Researcher: An isoleucine, the middle of three in a row along a strand, marks this site on mRNA interferase RelE/StbE from Bacillota. The binder is a minibinder of 92 residues.

Target sequence: MKKTHKIIIEKKAAKFLASQPPEQQKRLARAISQLPEGNVIPLKGYKSLYRLRVGDYRIIFTIKENELLILVLSIGNRGDVYKKL

Starting design: EEEEEDEEDEKLFILVILLILFFTIQKKVPKSAQEEVEKMFNKVLGTALKDNNPEEKAKSFVKSVLKLGYISFENYKELVEGIEYNFKKLNQ

Modeller: That residue is the target's Ile8. The binder's helix 4 lies against its strand, while helix 1 runs across the neighbouring target helices. Every structure and outcome here is computed, with nothing measured in a lab.

Researcher: What does p.Asn86Gln do? In helix 4, Asn86 rests on target Ile8 and hydrogen-bonds to the backbone of Ile7 and Ile9.

Modeller: The variant is predicted to bind better and becomes the working design. Gln86 keeps the Ile8 contact and the Ile9 bond but gives up the bond to Ile7. The longer amide may meet the strand edge at a more comfortable angle.

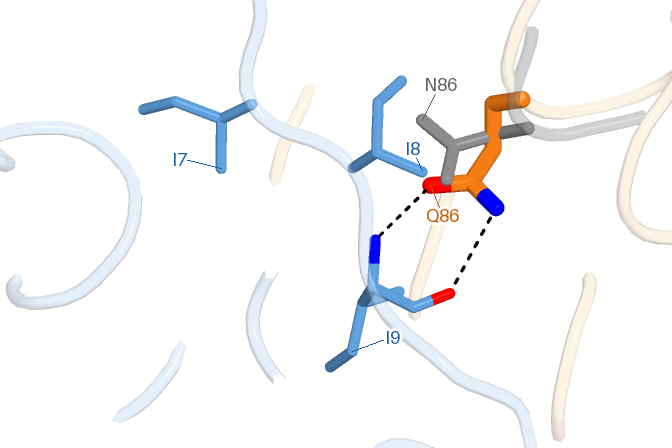
The p.Asn86Gln change beside target Ile7, Ile8 and Ile9, with the old side chain gray, the new one orange and target residues blue. These views use one predicted model apiece and draw its polar contacts as dashes; the text follows the consensus of the predictions, so the two can differ.

Researcher: And p.Phe13Tyr in helix 1? Phe13 lies against target Ile9, Lys11 and Ala14.

Modeller: Predicted binding is about the same, so Phe13 stays. Tyrosine keeps those neighbours, reaches target Glu10 and hydrogen-bonds to the Ile9 backbone. That bond may only repay the cost of taking a hydroxyl out of water.

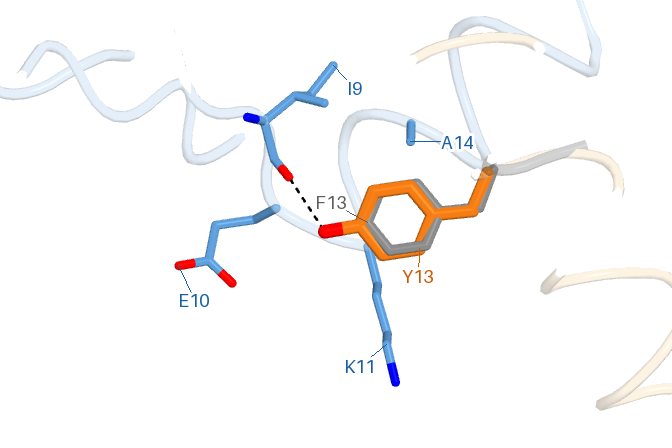
The p.Phe13Tyr change with target Ile9, Glu10, Lys11 and Ala14.

Researcher: Take p.Leu12Glu, p.Phe13Met, p.Phe23Val and p.Glu81Ile together. In helix 1, Leu12 touches target Ala18, Phe13 sits as before, and Phe23 covers target Lys26, Ala29 and Arg30. In helix 4, Glu81 forms a salt bridge with target Lys6.

Modeller: This variant is predicted to bind far worse and is dropped. It has no reliable placement on the target. Removing both aromatic rings plausibly strips away too much nonpolar surface, but no single change can be blamed.

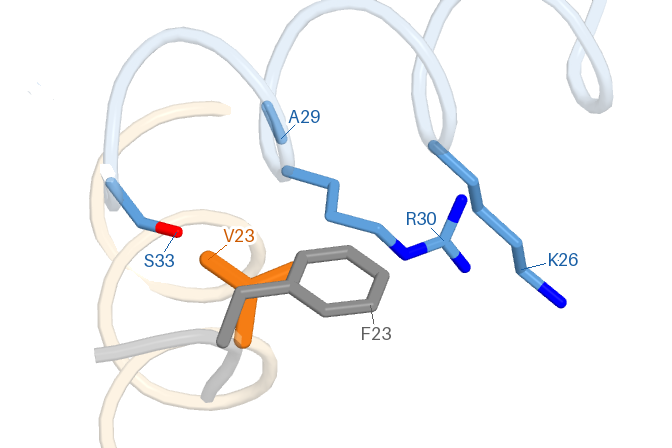
The p.Phe23Val change with target Lys26, Ala29, Arg30 and Ser33.

Researcher: What about p.Leu15Glu, p.Gln86Tyr and p.Lys89Tyr? Leu15 in helix 1 grazes target Gln25. Gln86 holds the strand edge, and Lys89, a turn further along, lies on target Ile8 and pairs with target Glu10.

Modeller: Far worse binding is predicted, and the working design stands. Glu15 finds no stable partner. Both tyrosines touch target Ile8, with Tyr86 bonding to the Ile7 backbone and Tyr89 to Glu10, but the salt bridges to target Glu10 and Lys6 disappear. Lost charge pairing and crowding could both contribute.

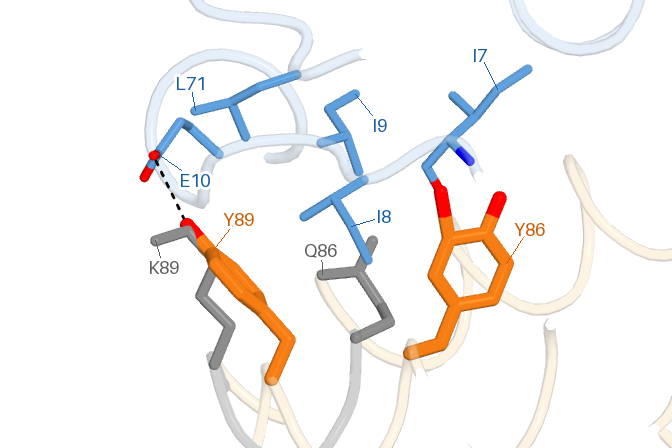
The p.Gln86Tyr and p.Lys89Tyr changes with target Ile7, Ile8, Ile9, Glu10 and Leu71.

Researcher: How do p.Val16Trp, p.Phe23Thr and p.Glu81Trp fare? Val16 in helix 1 nestles among target Ile9, Ala14, Leu17 and Ala18. Phe23 covers target Lys26, Ala29 and Arg30, and Glu81 pairs with Lys6.

Modeller: They are set aside, as the variant is predicted to bind far worse. The binder shifts, with Trp16 reaching target Ile7 and Ile32, Thr23 leaving Lys26 and Trp81 only skimming Lys6. Tryptophan may be too big for the valine's niche, though the other changes cloud that reading.

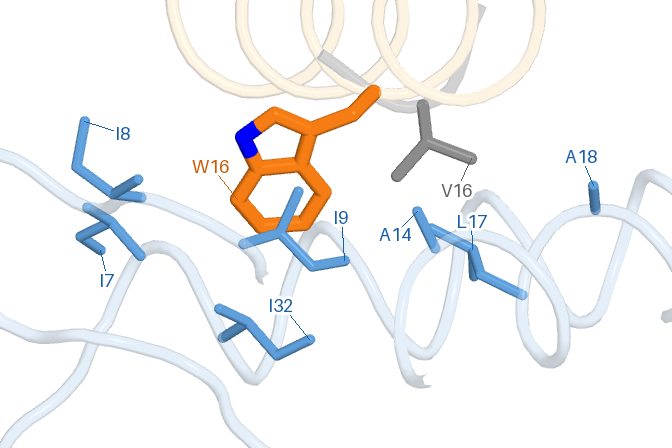
The p.Val16Trp change with target Ile7, Ile9, Ala14, Leu17, Ala18 and Ile32.

Researcher: Suppose the only change is p.Glu81Ser, at the residue that leans on target Lys6 and pairs with its charge.

Modeller: The prediction hardly moves, and Glu81 is retained. Serine hydrogen-bonds to the same lysine, which suggests a neutral polar partner can stand in for the salt bridge.

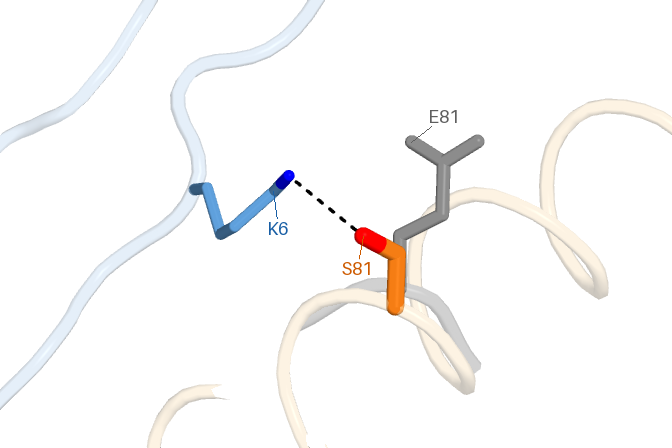
The p.Glu81Ser change with target Lys6.

Researcher: What happens with p.Ile20Trp? Ile20, in the middle of helix 1, fits against target Ile9, Ala29 and Ile32.

Modeller: The variant is predicted to bind far worse, so isoleucine stays. No trustworthy binding arrangement emerges. The hydrophobic hollow between the target's strand and helix probably lacks room for an indole ring.

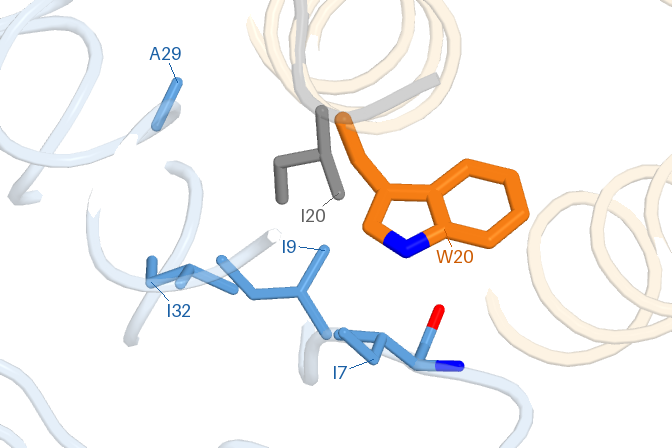
The p.Ile20Trp variant laid onto the earlier design's pose, with target Ile7, Ile9, Ala29 and Ile32.

Researcher: And p.Leu19Ile, next door? Leu19 only brushes target Gln25 and Ala29.

Modeller: Predicted binding is worse, and the change is not kept. Ile19 settles against target Ala29, so the contacts offer little explanation. Its branch close to the backbone may suit the helix less well than leucine's shape.

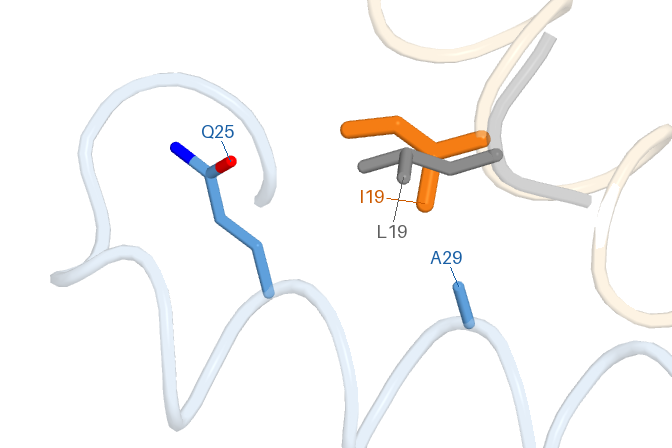
The p.Leu19Ile change with target Gln25 and Ala29.

Researcher: What about p.Leu19Lys, replacing that same light contact with target Gln25 and Ala29?

Modeller: This one is predicted to bind far worse, and Leu19 remains. The binder has no dependable position on the target. A positive charge near target Lys26 and Arg30 may be unwelcome. With the isoleucine result, this suggests that both shape and nonpolar character matter here.

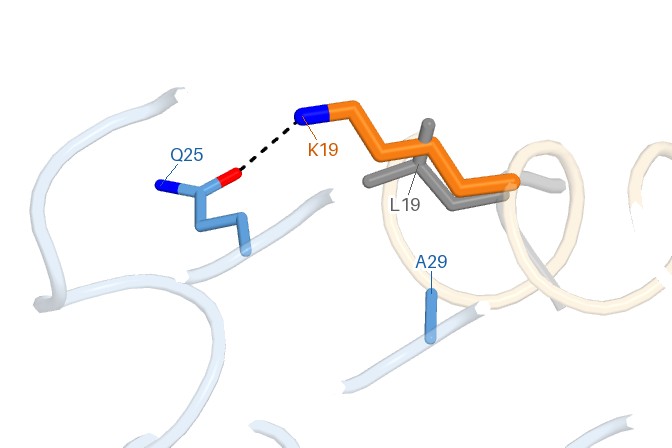
The p.Leu19Lys change with target Gln25 and Ala29.

Researcher: Consider p.Phe13Tyr with p.Thr24Ile and p.Lys27Gln, all in helix 1. Phe13 meets target Ile9, Lys11 and Ala14. Thr24 grazes target Ser33, while Lys27 bonds to that serine's backbone and touches target Gln34.

Modeller: Together they are predicted to bind better, and all three enter the working design. Tyr13 again bonds to the target's Ile9 backbone. Ile24 lies against target Ile7 and Ser33, and Gln27 keeps the lysine's contacts while adding a bond to the Ser33 side chain. Since Tyr13 alone is neutral, the gain may come from extra nonpolar cover and hydrogen bonding around Ser33, but neither change is isolated.

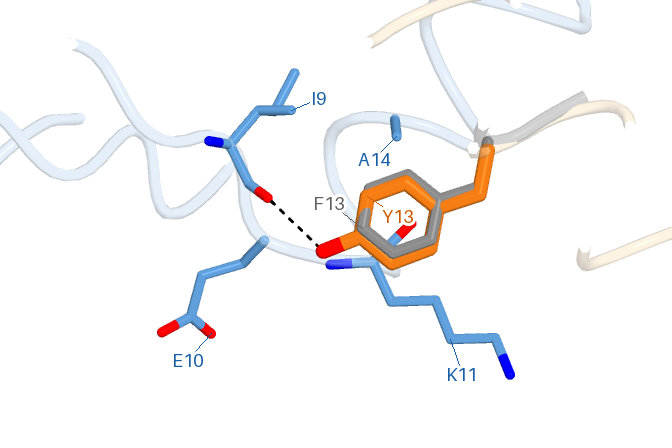
The p.Phe13Tyr change with target Ile9, Glu10, Lys11 and Ala14.

Researcher: What of p.Glu10Leu, p.Gly82Thr and p.Lys89Ala? The binder's Glu10, in helix 1, has no lasting target contact. Gly82 in helix 4 skims target Lys6 and Ile8, and Lys89 lies on Ile8 and pairs with the target's Glu10.

Modeller: The set is predicted to bind worse and is not adopted. Leu10 stays clear of the target, Thr82 lightly touches target Lys6, Ile7 and Ile8, and Ala89 loses its hold. The missing lysine contacts are a likely cause, though unproven.

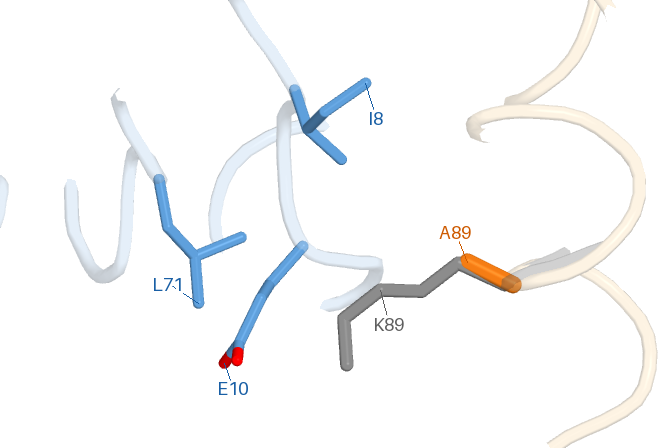
The p.Lys89Ala change with target Ile8, Glu10 and Leu71.

Researcher: And p.Ile17Ala alone? Ile17 in helix 1 just reaches target Ile9.

Modeller: Worse binding is predicted, so Ile17 stays for now. Alanine makes no consistent target contact, and the binder's Tyr13 loses touch with target Glu10. In this setting the isoleucine may support its neighbours.

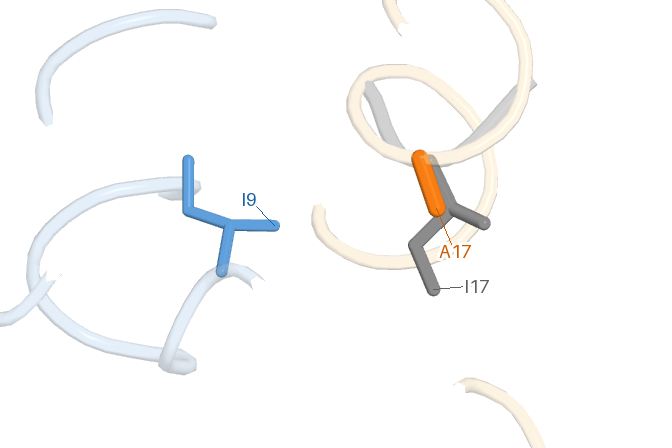
The p.Ile17Ala change with target Ile9.

Researcher: How about p.Glu78Asn? Glu78 in helix 4 glances off Thr4, in a target loop.

Modeller: There is no real difference in predicted binding, and the working design is unchanged. Asn78 has no persistent partner, so the original contact probably contributes little.

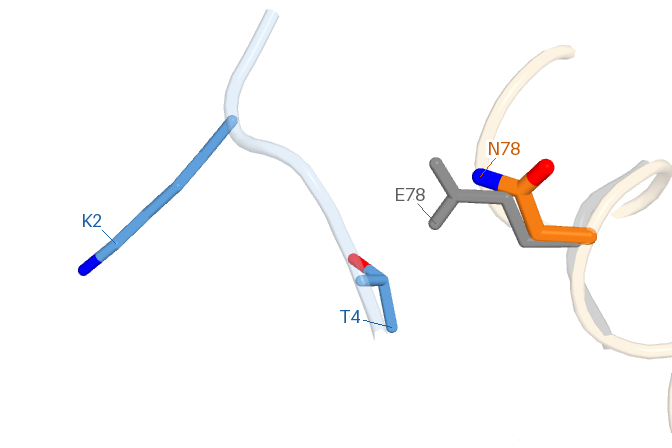
The p.Glu78Asn change with target Lys2 and Thr4.

Researcher: Now combine p.Glu10Leu, p.Ile17Ala, p.Glu78Asn and p.Gly82Thr. The binder's Glu10 has no regular partner, and the others lightly touch the target: Ile17 at Ile9, Glu78 at Thr4, and Gly82 at Lys6 and Ile8.

Modeller: The combination is predicted to bind better and becomes the working design. Leu10 remains off the target, Ala17 grazes target Ile9, Asn78 rests on Thr4, and Thr82 brushes Lys6, Ile7 and Ile8.

Helix 1 also rearranges its contacts. Tyr13 gains target Lys15 but loses its bond to Ile9, and Ile20 gains target Ser33. The binder's Asp9 and Leu12 let go of target Lys15 and Ala18, while Leu90 in helix 4 gains a backbone bond to target Lys11. None of these changes appears in an earlier improvement, so they may work by reseating the binder together.

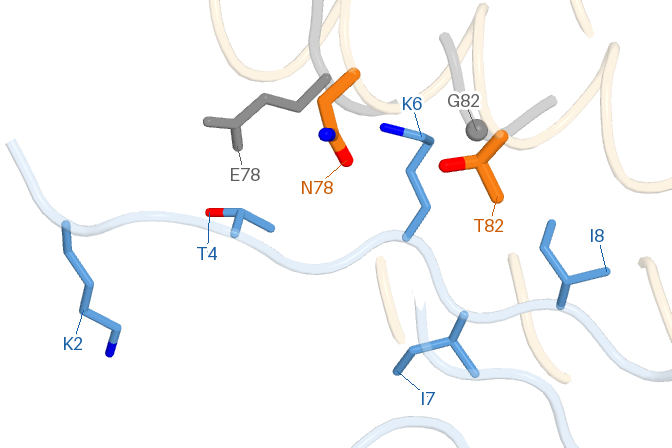
The p.Glu78Asn and p.Gly82Thr changes with target Lys2, Thr4, Lys6, Ile7 and Ile8.

Researcher: What does p.Tyr85Leu do? Tyr85 in helix 4 spans target Ile8 and Leu69.

Modeller: Predicted binding holds about level, and Tyr85 is kept. Leucine stays on target Ile8 and trades Leu69 for Lys6. Nonpolar cover of the strand seems to matter more than an aromatic ring.

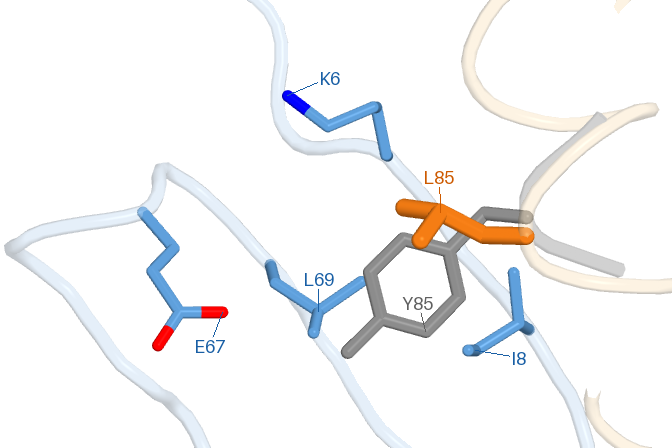
The p.Tyr85Leu change with target Lys6, Ile8, Glu67 and Leu69.

Researcher: And the reversal p.Ala17Ile? Ala17 is in faint contact with target Ile9.

Modeller: The variant is predicted to bind worse, so alanine stays. Ile17 has no firm target contact. The binder's Asp9 and Leu12 regain their old partners, while Tyr13 loses target Lys15 and Ile20 loses Ser33. The preferred size evidently depends on context: isoleucine suits the earlier design, while alanine may allow the newer seating.

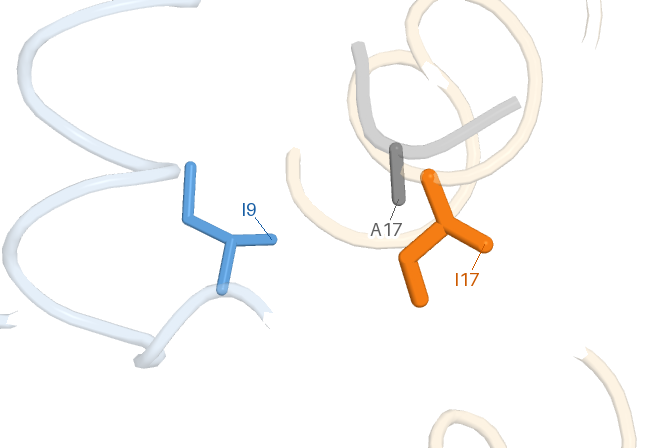
The p.Ala17Ile change with target Ile9.

Researcher: What about p.Thr82Tyr? Thr82 skims target Lys6, Ile7 and Ile8.

Modeller: Binding is predicted to be far worse, and Thr82 remains. Tyrosine presses on target Ile7, while in helix 1, Leu19 loses target Gln25 and Ala29 and Tyr13 loses Lys15. A large ring here may wedge the binder out of position.

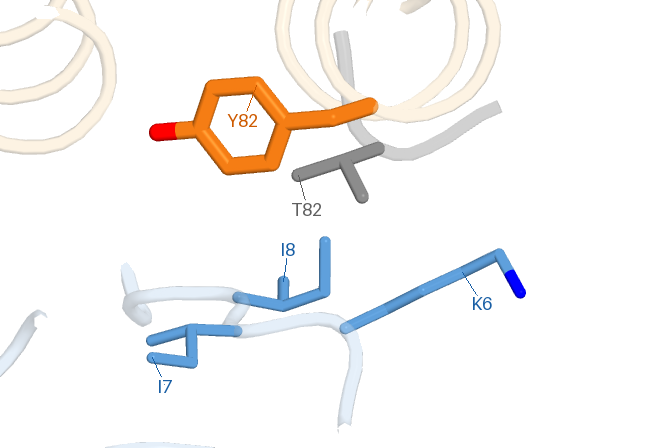
The p.Thr82Tyr change with target Lys6, Ile7 and Ile8.

Researcher: Take p.Ile24His, p.Glu81Trp and p.Tyr85Ile. Ile24 touches target Ile7 and Ser33, Glu81 pairs with target Lys6, and Tyr85 covers target Ile8 and Leu69.

Modeller: The working design stands, because these are predicted to bind far worse. His24 bonds to the target's Ser33 backbone but leaves Ile7, Trp81 lies on Lys6 without a salt bridge, and Ile85 keeps only Ile8. The binder's Lys28 gains a bond to target Thr4. Lost hydrophobic cover and charge pairing may add up, but their shares are unknown.

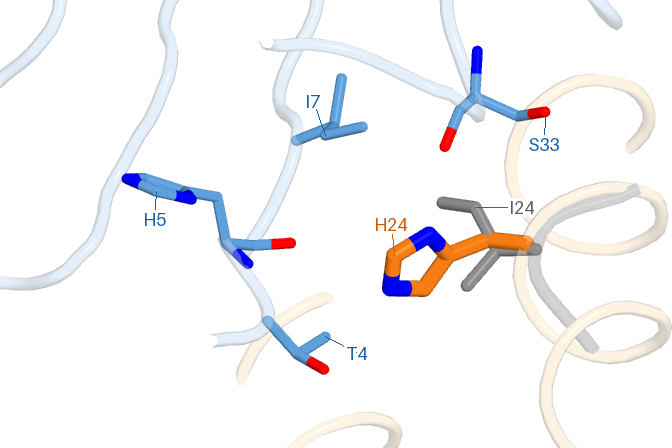
The p.Ile24His change with target Thr4, His5, Ile7 and Ser33.

Researcher: And p.Tyr85Ile with p.Lys89Asn and p.Leu90Val? Tyr85 and Lys89 share target Ile8, and also reach target Leu69 and Glu10 respectively. Leu90 rests on target Lys11 and makes a backbone hydrogen bond to it.

Modeller: This variant is predicted to bind worse and is left behind. Ile85 touches target Lys6 and Ile8, Asn89 merely grazes Lys11, and Val90 comes away. The binder's Gln92 also loses its backbone bond to target Lys11. The shorter side chains probably loosen the end of helix 4.

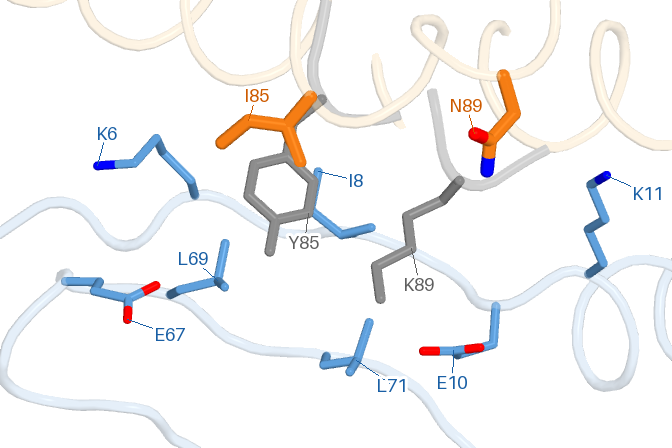
The p.Tyr85Ile and p.Lys89Asn changes with target Lys6, Ile8, Glu10, Lys11 and Leu69.

Researcher: Which design comes out best overall?

Modeller: The one carrying p.Glu10Leu, p.Phe13Tyr, p.Ile17Ala, p.Thr24Ile, p.Lys27Gln, p.Glu78Asn, p.Gly82Thr and p.Asn86Gln. It is predicted to bind far better than the starting design, with a confidently modelled interface.

Final design: EEEEEDEEDLKLYILVALLILFFIIQQKVPKSAQEEVEKMFNKVLGTALKDNNPEEKAKSFVKSVLKLGYISFENYKNLVETIEYQFKKLNQ

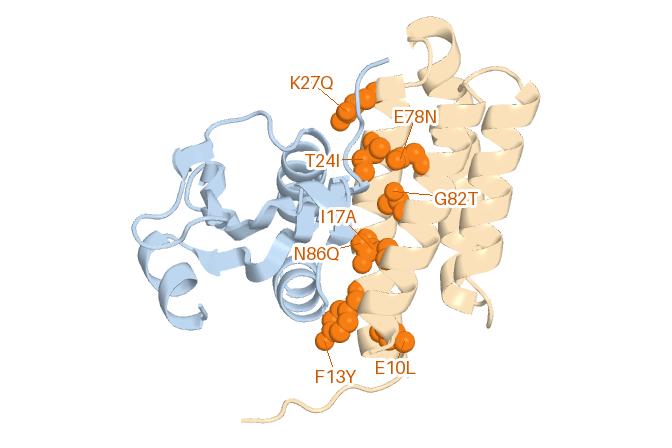
The whole final complex, with the target pale blue, the binder pale orange and side chains that differ from the start as orange spheres.

Researcher: So what does this target want from a binder?

Modeller: The predictions favor a closely fitted nonpolar face on helix 1. That means an aromatic at binder position 13 by target Lys11 and Ala14, valine at 16, leucine at 19, isoleucine at 20 against target Ile9, Ala29 and Ile32, and phenylalanine at 23. Ile24 and Gln27 complete the face around target Ser33. The evidence is most direct at 19 and 20, since 16, 23, 24 and 27 change only in groups.

On helix 4, they favor tyrosine or leucine at 85 over target Ile8, glutamine at 86 for the strand's backbone, and glutamate or serine at 81 for target Lys6. Lys89 and Leu90 look worth keeping for target Glu10 and Lys11, although that too rests on grouped changes.

They disfavor large rings at binder positions 20 and 82, probably at 16 as well, and lysine or isoleucine at 19. Light contacts deserve care, and position 17 has to be chosen with the rest of the design, with alanine favored in the final one.